The starting design is a 121-residue nanobody set against the helices and loops of a YdaS family helix-turn-helix protein from Moraxella. All structures and outcomes here are computed, not measured, and real binding may differ.

Target sequence: MNYQEKYRQLSELFDTQQAMANALGCSQPLVWKLINGKVYMSAHIAIRAEYVTNGKFKAVDLCPRLAEIEKMKAPSGN

Starting nanobody: QVQLQESGGGLVQAGGSLRLSCAASRSKYKIKYMNWYRQPPGMQRELVATIFINGPTEYADSVKGRFTISRDRARNTVYLQMNSLKPEDTGVYYCNANIRLRGEVKLQQYWGQGTQVTVSS

This is the structural model for those sequences.
Amino acid sequence: MNYQEKYRQLSELFDTQQAMANALGCSQPLVWKLINGKVYMSAHIAIRAEYVTNGKFKAVDLCPRLAEIEKMKAPSGN
Amino acid sequence: QVQLQESGGGLVQAGGSLRLSCAASRSKYKIKYMNWYRQPPGMQRELVATIFINGPTEYADSVKGRFTISRDRARNTVYLQMNSLKPEDTGVYYCNANIRLRGEVKLQQYWGQGTQVTVSS
């Protein structure tokens, strides 16, 4: 799955980029960069996104680093 | 708060079709996505389908190609069209709304009471 497409889909759950930033505990410029494919989510932000969306968006699907770690382990509990 | 009411369940023969409806009460808060879950007899509730506020849909592999989730914004209602029904589809079907309330970081979940679907062989 394309990470940028995932970030855009996630953003539809918020009325503004600032609201998304507030919920994720980051800056609005970072949200803009995520949506525009300039950066990937850190693990911290990806885990926060999973929390705020009741697991609809999984951290392992939002953060390349977490996806890499998941491949090394038995099935995650999240 | 949002109240959800499912309808359209019943008894149907294998191979048949049903359309479930989930009517949501009016609210100033927009539903960000809706799910259908089902609980087969003696089993855990499982996700069946999702529709997001802007239209994208997702399905469990077991229902892909047979079930279609859709939305009528004017009636504030979500539907689950269930075709080619199998006895394995028997269970209680619940709709679930996920809403962003003002001042809340986490999406709030609301559930209907459920509607029974029974597929006879």

Numbering is sequential along each chain, not by an antibody scheme. The binder's CDR1 loop lies against target L13, D15, T53 and K56, and CDR2 meets target E12, K56 and F57. CDR3 reaches target F14 and A23 and runs along target Y51 to N54.

## Mutant 1: position 33

Before Y33→F goes on the order sheet, is it predicted to hurt binding? No, it is expected to help.

This CDR1 tyrosine rests against target L13 and K56 and hydrogen-bonds to the target T53 backbone. Phenylalanine keeps the packing without the bond, suggesting that the ring matters more than the hydroxyl. F33 is carried forward.

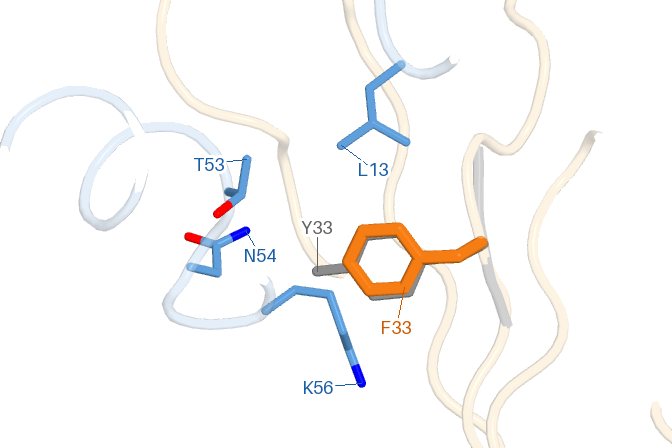
Y33→F beside target L13, T53 and K56, with the old side chain gray, the new one orange and target residues blue. The close-ups each come from a single predicted structure, whose polar contacts are dashed; the text counts only contacts that most of the models share.

## Mutant 2: positions 52 and 54

Compared with the best design so far, does F52→L + N54→R improve binding? No, predicted binding declines.

In CDR2, F52 touches target Q9, K56 and F57, whereas leucine reaches only K56. Arginine, like the asparagine it replaces, lies against target E12. Binder N35 and T50 lose their hydrogen bonds to target K56, which gains a salt bridge with binder E58. Neither mutation can be blamed alone.

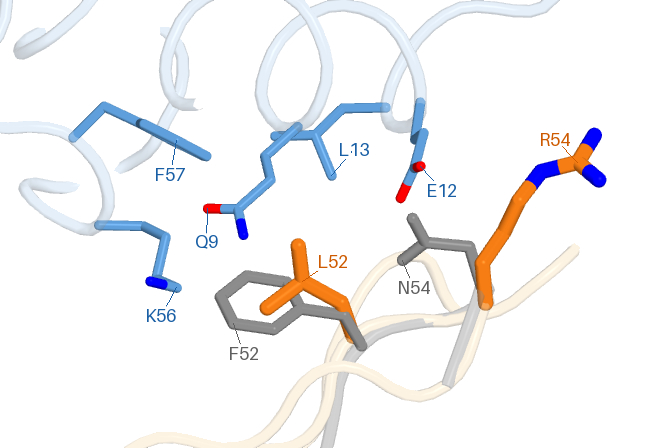
F52→L + N54→R with target Q9, E12, K56 and F57.

## Mutant 3: positions 98 and 100

Is binding preserved with N98→R + R100→K? No, it is predicted to be greatly reduced.

In CDR3, N98 hydrogen-bonds to target N54, while R100 bonds to the target L13 backbone and leans on target F14. The mutant cannot be placed reliably on the target. Arginine may be too long for position 98, but that is conjecture.

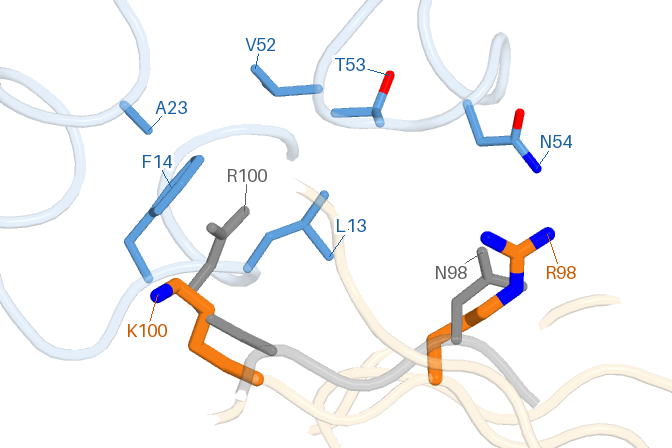
N98→R + R100→K with target L13, F14 and N54.

## Mutant 4: position 107

True or false: L107→K would boost affinity? False; predicted affinity falls sharply.

The backbone of this CDR3 leucine hydrogen-bonds to target V52 and N54, and the residue sits against target T53. No dependable binding arrangement emerges with lysine, perhaps because a charge is costly so close to the target's nonpolar groups.

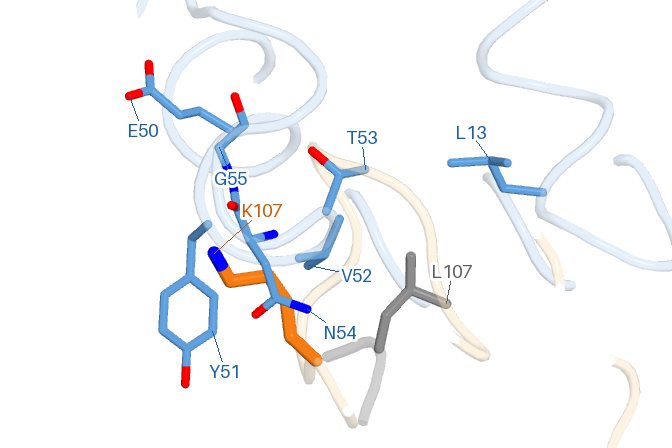
L107→K laid onto the earlier design's pose, with target L13, V52, T53 and N54.

## Mutant 5: position 52

How does F52→E affect the thermodynamic favourability of binding? It is computed to drop a long way.

Glutamate forms a salt bridge with target K56 but gives up the ring's contacts with target Q9 and F57, and brings a like charge near target E12. Binder N35 and T50 also lose their bonds to K56. Repulsion and lost contacts probably outweigh the new charge pair.

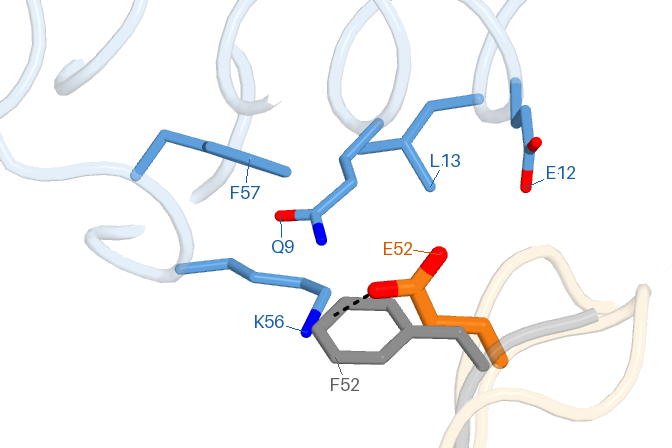
F52→E with target Q9, E12, K56 and F57.

## Mutant 6: positions 106 and 109

Before K106→T + Q109→H is ordered, should we expect it to hurt? Yes, predicted binding suffers badly.

In CDR3, K106 lies along target Y51, V52 and N54 and hydrogen-bonds to the last, which binder Q109 also touches. The mutant's placement is too uncertain to show new contacts or to separate the mutations' effects.

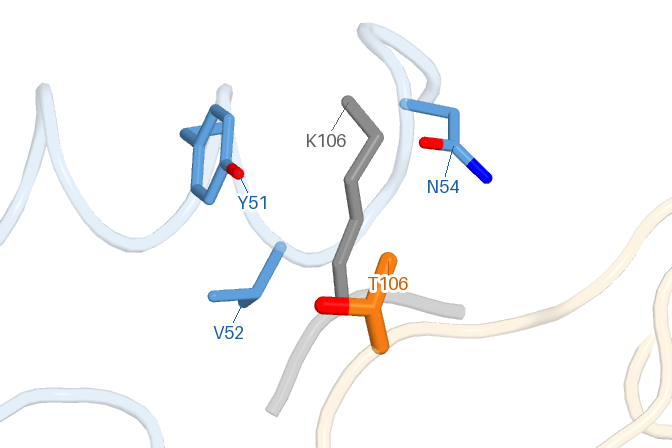
K106→T with target Y51, V52 and N54.

## Mutant 7: position 100

Does R100→G improve on the best design so far? No, predicted binding is on a par.

Glycine gives up the arginine's contact with target F14 and its hydrogen bond to the target L13 backbone. Binder K32 picks up a bond to that backbone, which may compensate. R100 seems dispensable, but with no clear gain from removing it, it stays.

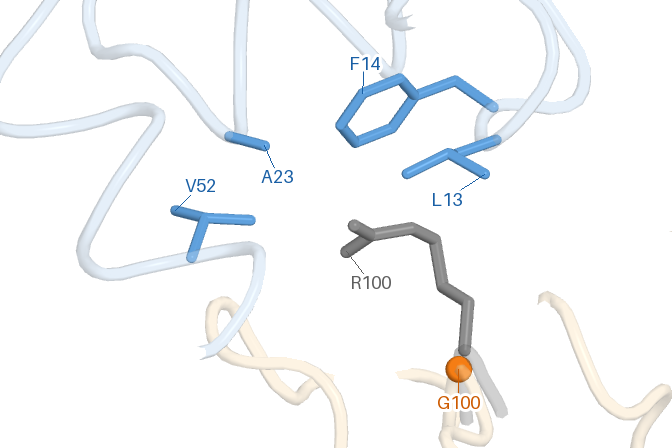
R100→G with target L13, F14, A23 and V52.

## Mutant 8: position 106

Is binding preserved in the K106→V mutant? No, modelled binding is reduced.

Valine still meets target Y51 and V52 but cannot replace lysine's hydrogen bond to target N54, and binder N98 loses its bond there too. Lysine appears to serve twice over, packing with its hydrocarbon stem and bonding with its polar tip.

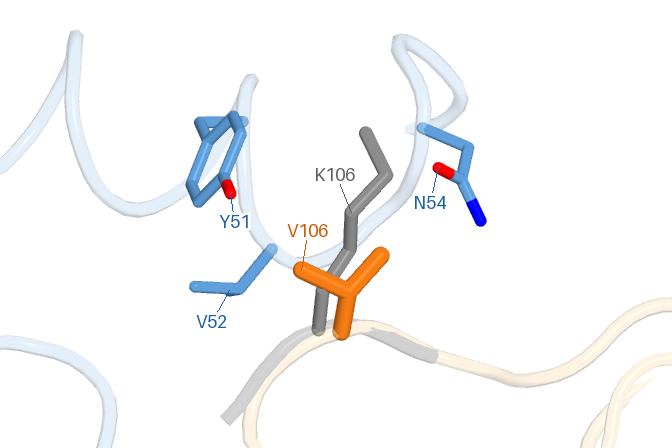
K106→V with target Y51, V52 and N54.

## Mutant 9: positions 32 and 54

True or false: K32→P + N54→D would raise affinity? False; computed affinity goes down steeply.

K32 in CDR1 touches target L13 and forms a salt bridge with target D15, while binder N54 adjoins target E12. No trustworthy complex is predicted for the mutant. Removing a positive charge and adding a negative one plausibly suits this acidic patch poorly, and proline may also distort the loop.

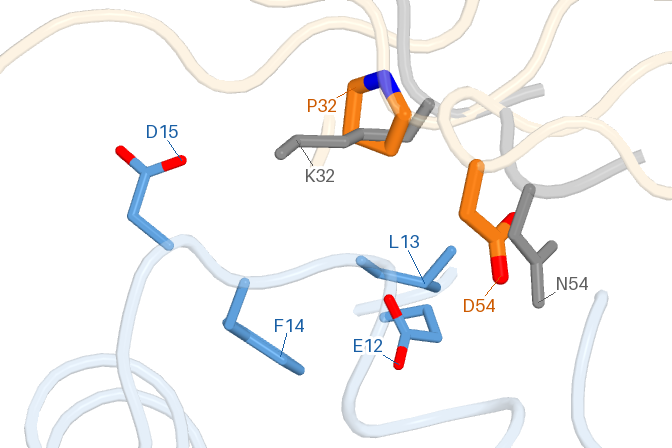
K32→P + N54→D with target E12, L13 and D15.

## Mutant 10: position 107

What does L107→F do to the favourability of binding? It is predicted to go down.

Phenylalanine keeps the backbone hydrogen bonds and presses on target L13, F14 and V52 instead of T53. However, binder V105 loses touch with target A23 and V52, and binder R100 loses its bond to target L13. The larger ring may make its contacts at its neighbours' expense.

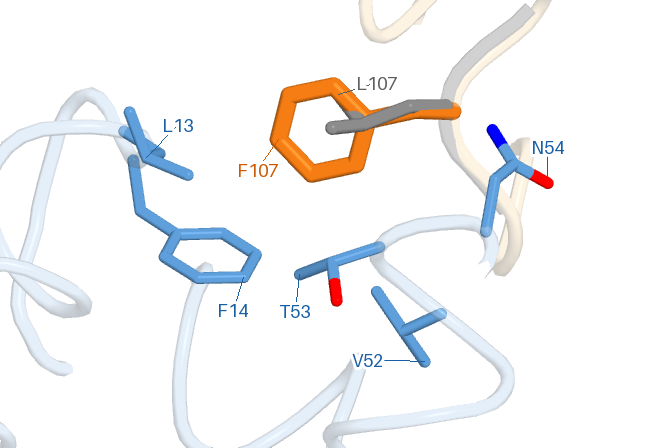
L107→F with target L13, F14, V52 and T53.

## Mutant 11: positions 33 and 54

Would ordering F33→E + N54→Y mean giving up some binding? Yes, the predicted loss is large.

The binder loses the ring that covers target L13 and K56 and gains a bulky one at the position facing target E12. The mutant has no reliable fit to inspect. Glutamate is probably a poor partner for the target's leucine, though tyrosine may share the blame.

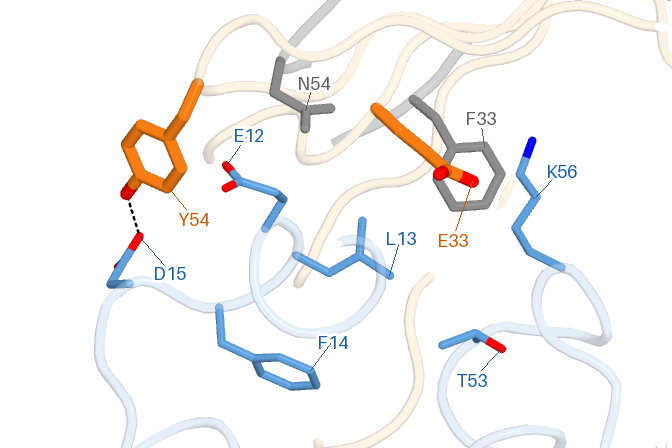
F33→E + N54→Y with target E12, L13 and K56.

## Mutant 12: position 106

Set beside the best design so far, does the K106→F version bind better? No, predicted binding declines greatly.

The ring retains contact with target Y51 and V52, but target N54 loses its hydrogen bonds to binder positions 106 and 98, as happens with valine. The backbone bond between binder L107 and target V52 also disappears, which may explain the larger penalty.

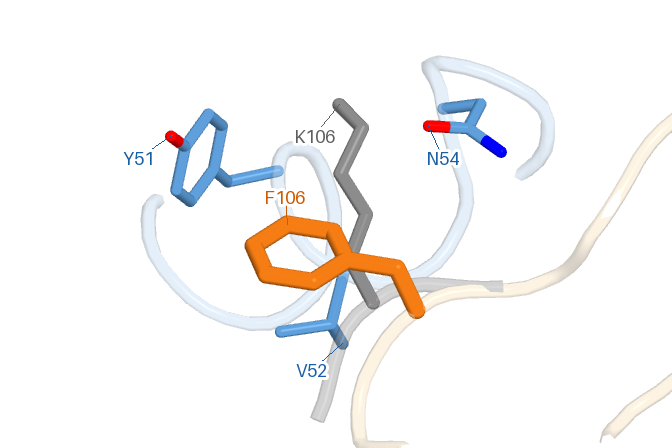
K106→F with target Y51, V52 and N54.

## Mutant 13: position 50

Does binding hold up with T50→D? No, it is expected to be much weaker.

This CDR2 threonine hydrogen-bonds to target K56. Aspartate makes a salt bridge instead, as does binder E58, but binder N35 loses its bond to that lysine. In CDR3, R100 loses its bond to target L13, and L107 its contact with target T53. The neutral network may suit K56 better because charged groups are costly to take out of water.

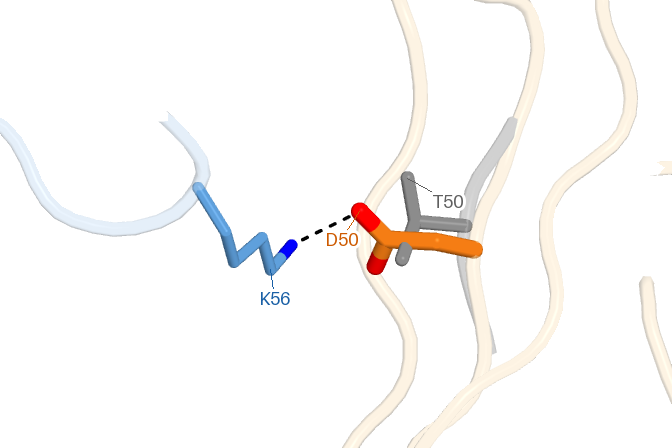
T50→D with target K56.

## Mutant 14: position 56

True or false: P56→R would boost affinity? True, predicted affinity goes up.

Proline in CDR2 only grazes target Q9, whereas the longer arginine settles against it. Binder N54 gains a hydrogen bond to target E12, although binder F52 loses contact with target Q9 and F57. Extra reach and a positive charge near an acidic patch may both help. R56 is carried forward with F33.

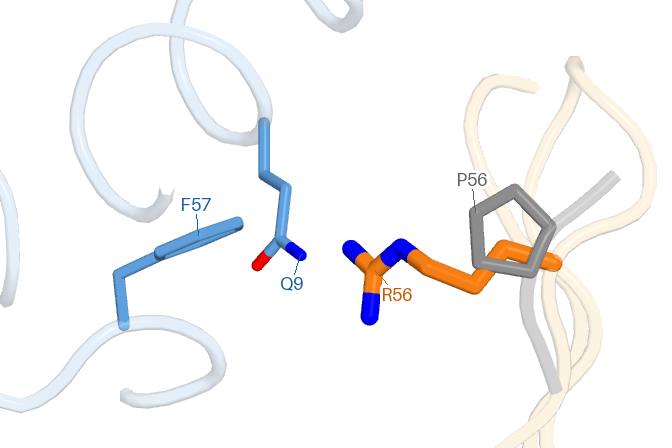
P56→R with target Q9 and F57.

## Mutant 15: positions 108 and 109

How is the favourability of binding affected by Q108→R + Q109→E? It is computed to rise.

In CDR3, Q108 has no lasting contact with the target, and arginine merely brushes target N54. Glutamate at 109 rests on that asparagine, as glutamine does. Binder K32 gains a hydrogen bond to the target L13 backbone, but the local contacts do not explain the improvement. Both mutations are kept.

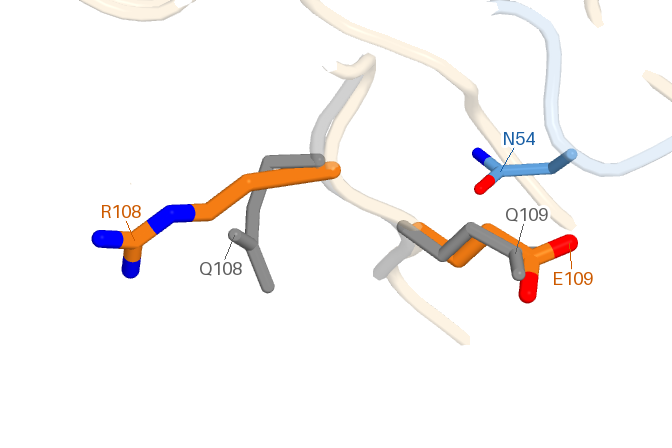
Q108→R + Q109→E with target N54.

## Mutant 16: position 107

Before L107→I joins the order sheet, does it hurt binding? Yes, predicted binding suffers.

Isoleucine keeps the backbone bonds and adds contact with target L13 and T53. Yet binder K32 and N98 lose their hydrogen bonds to target L13 and N54, and binder V105 leaves target A23. Branching near the backbone may nudge the surrounding loops out of place.

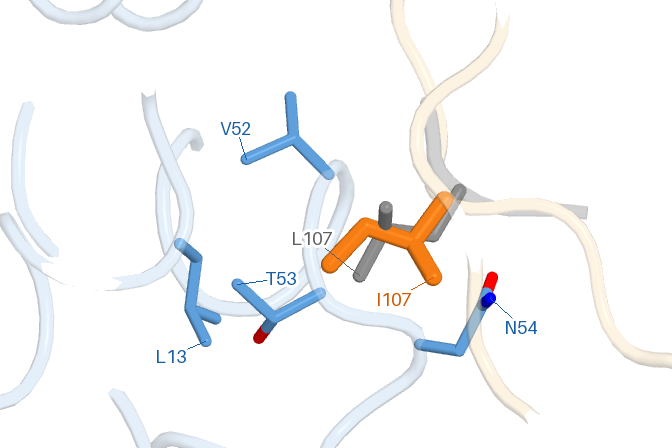
L107→I with target L13, V52, T53 and N54.

## Mutant 17: position 54

Does N54→D in the binder improve on the best design so far? No, modelled binding declines.

The asparagine hydrogen-bonds to target E12. Aspartate still touches E12 but lacks the amide donor and probably repels it. Binder I53 gains contact with E12, while binder K32 loses its bond to the target L13 backbone.

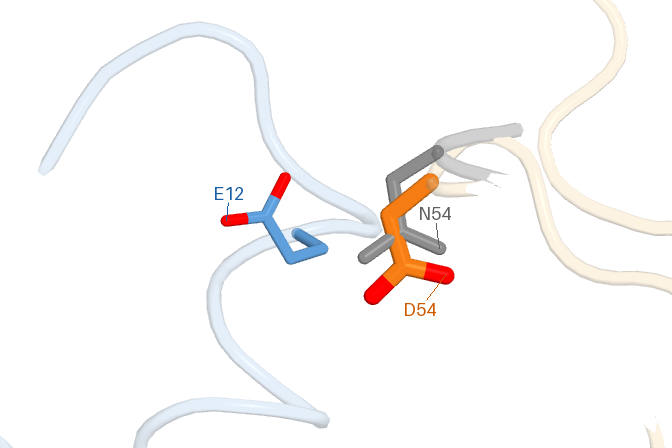
Binder N54→D with target E12.

## What the predictions favor

The best design overall carries Y33→F + P56→R + Q108→R + Q109→E. It is predicted to bind far better than the start, with a confidently modelled interface.

Final nanobody: QVQLQESGGGLVQAGGSLRLSCAASRSKYKIKFMNWYRQPPGMQRELVATIFINGRTEYADSVKGRFTISRDRARNTVYLQMNSLKPEDTGVYYCNANIRLRGEVKLREYWGQGTQVTVSS

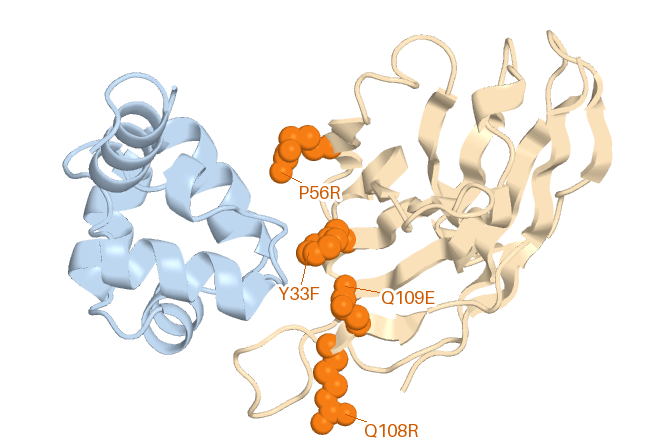
The whole final complex, with the target pale blue, the binder pale orange and side chains that differ from the start as orange spheres.

Around target K56, the predictions favor aromatic packing from binder F33 and F52 and neutral hydrogen bonds from binder N35 and T50. Toward target Q9, E12 and D15, they favor long, positive side chains at binder positions 32 and 56, with a small neutral donor at binder 54.

Along target Y51 to N54, they favor binder N98 as a hydrogen-bond partner, a long, polar-tipped K106, and leucine at 107, whose backbone pairs with the target's. Binder R108 and E109 are favored as a pair, while position 100 tolerates glycine.

The changes to avoid in the binder are acids at 50, 52 or 54, nonpolar replacements at 106, and lysine, phenylalanine or isoleucine at 107. Against this target, a new salt bridge or extra packing is often predicted to lose out when it disturbs the surrounding hydrogen bonds.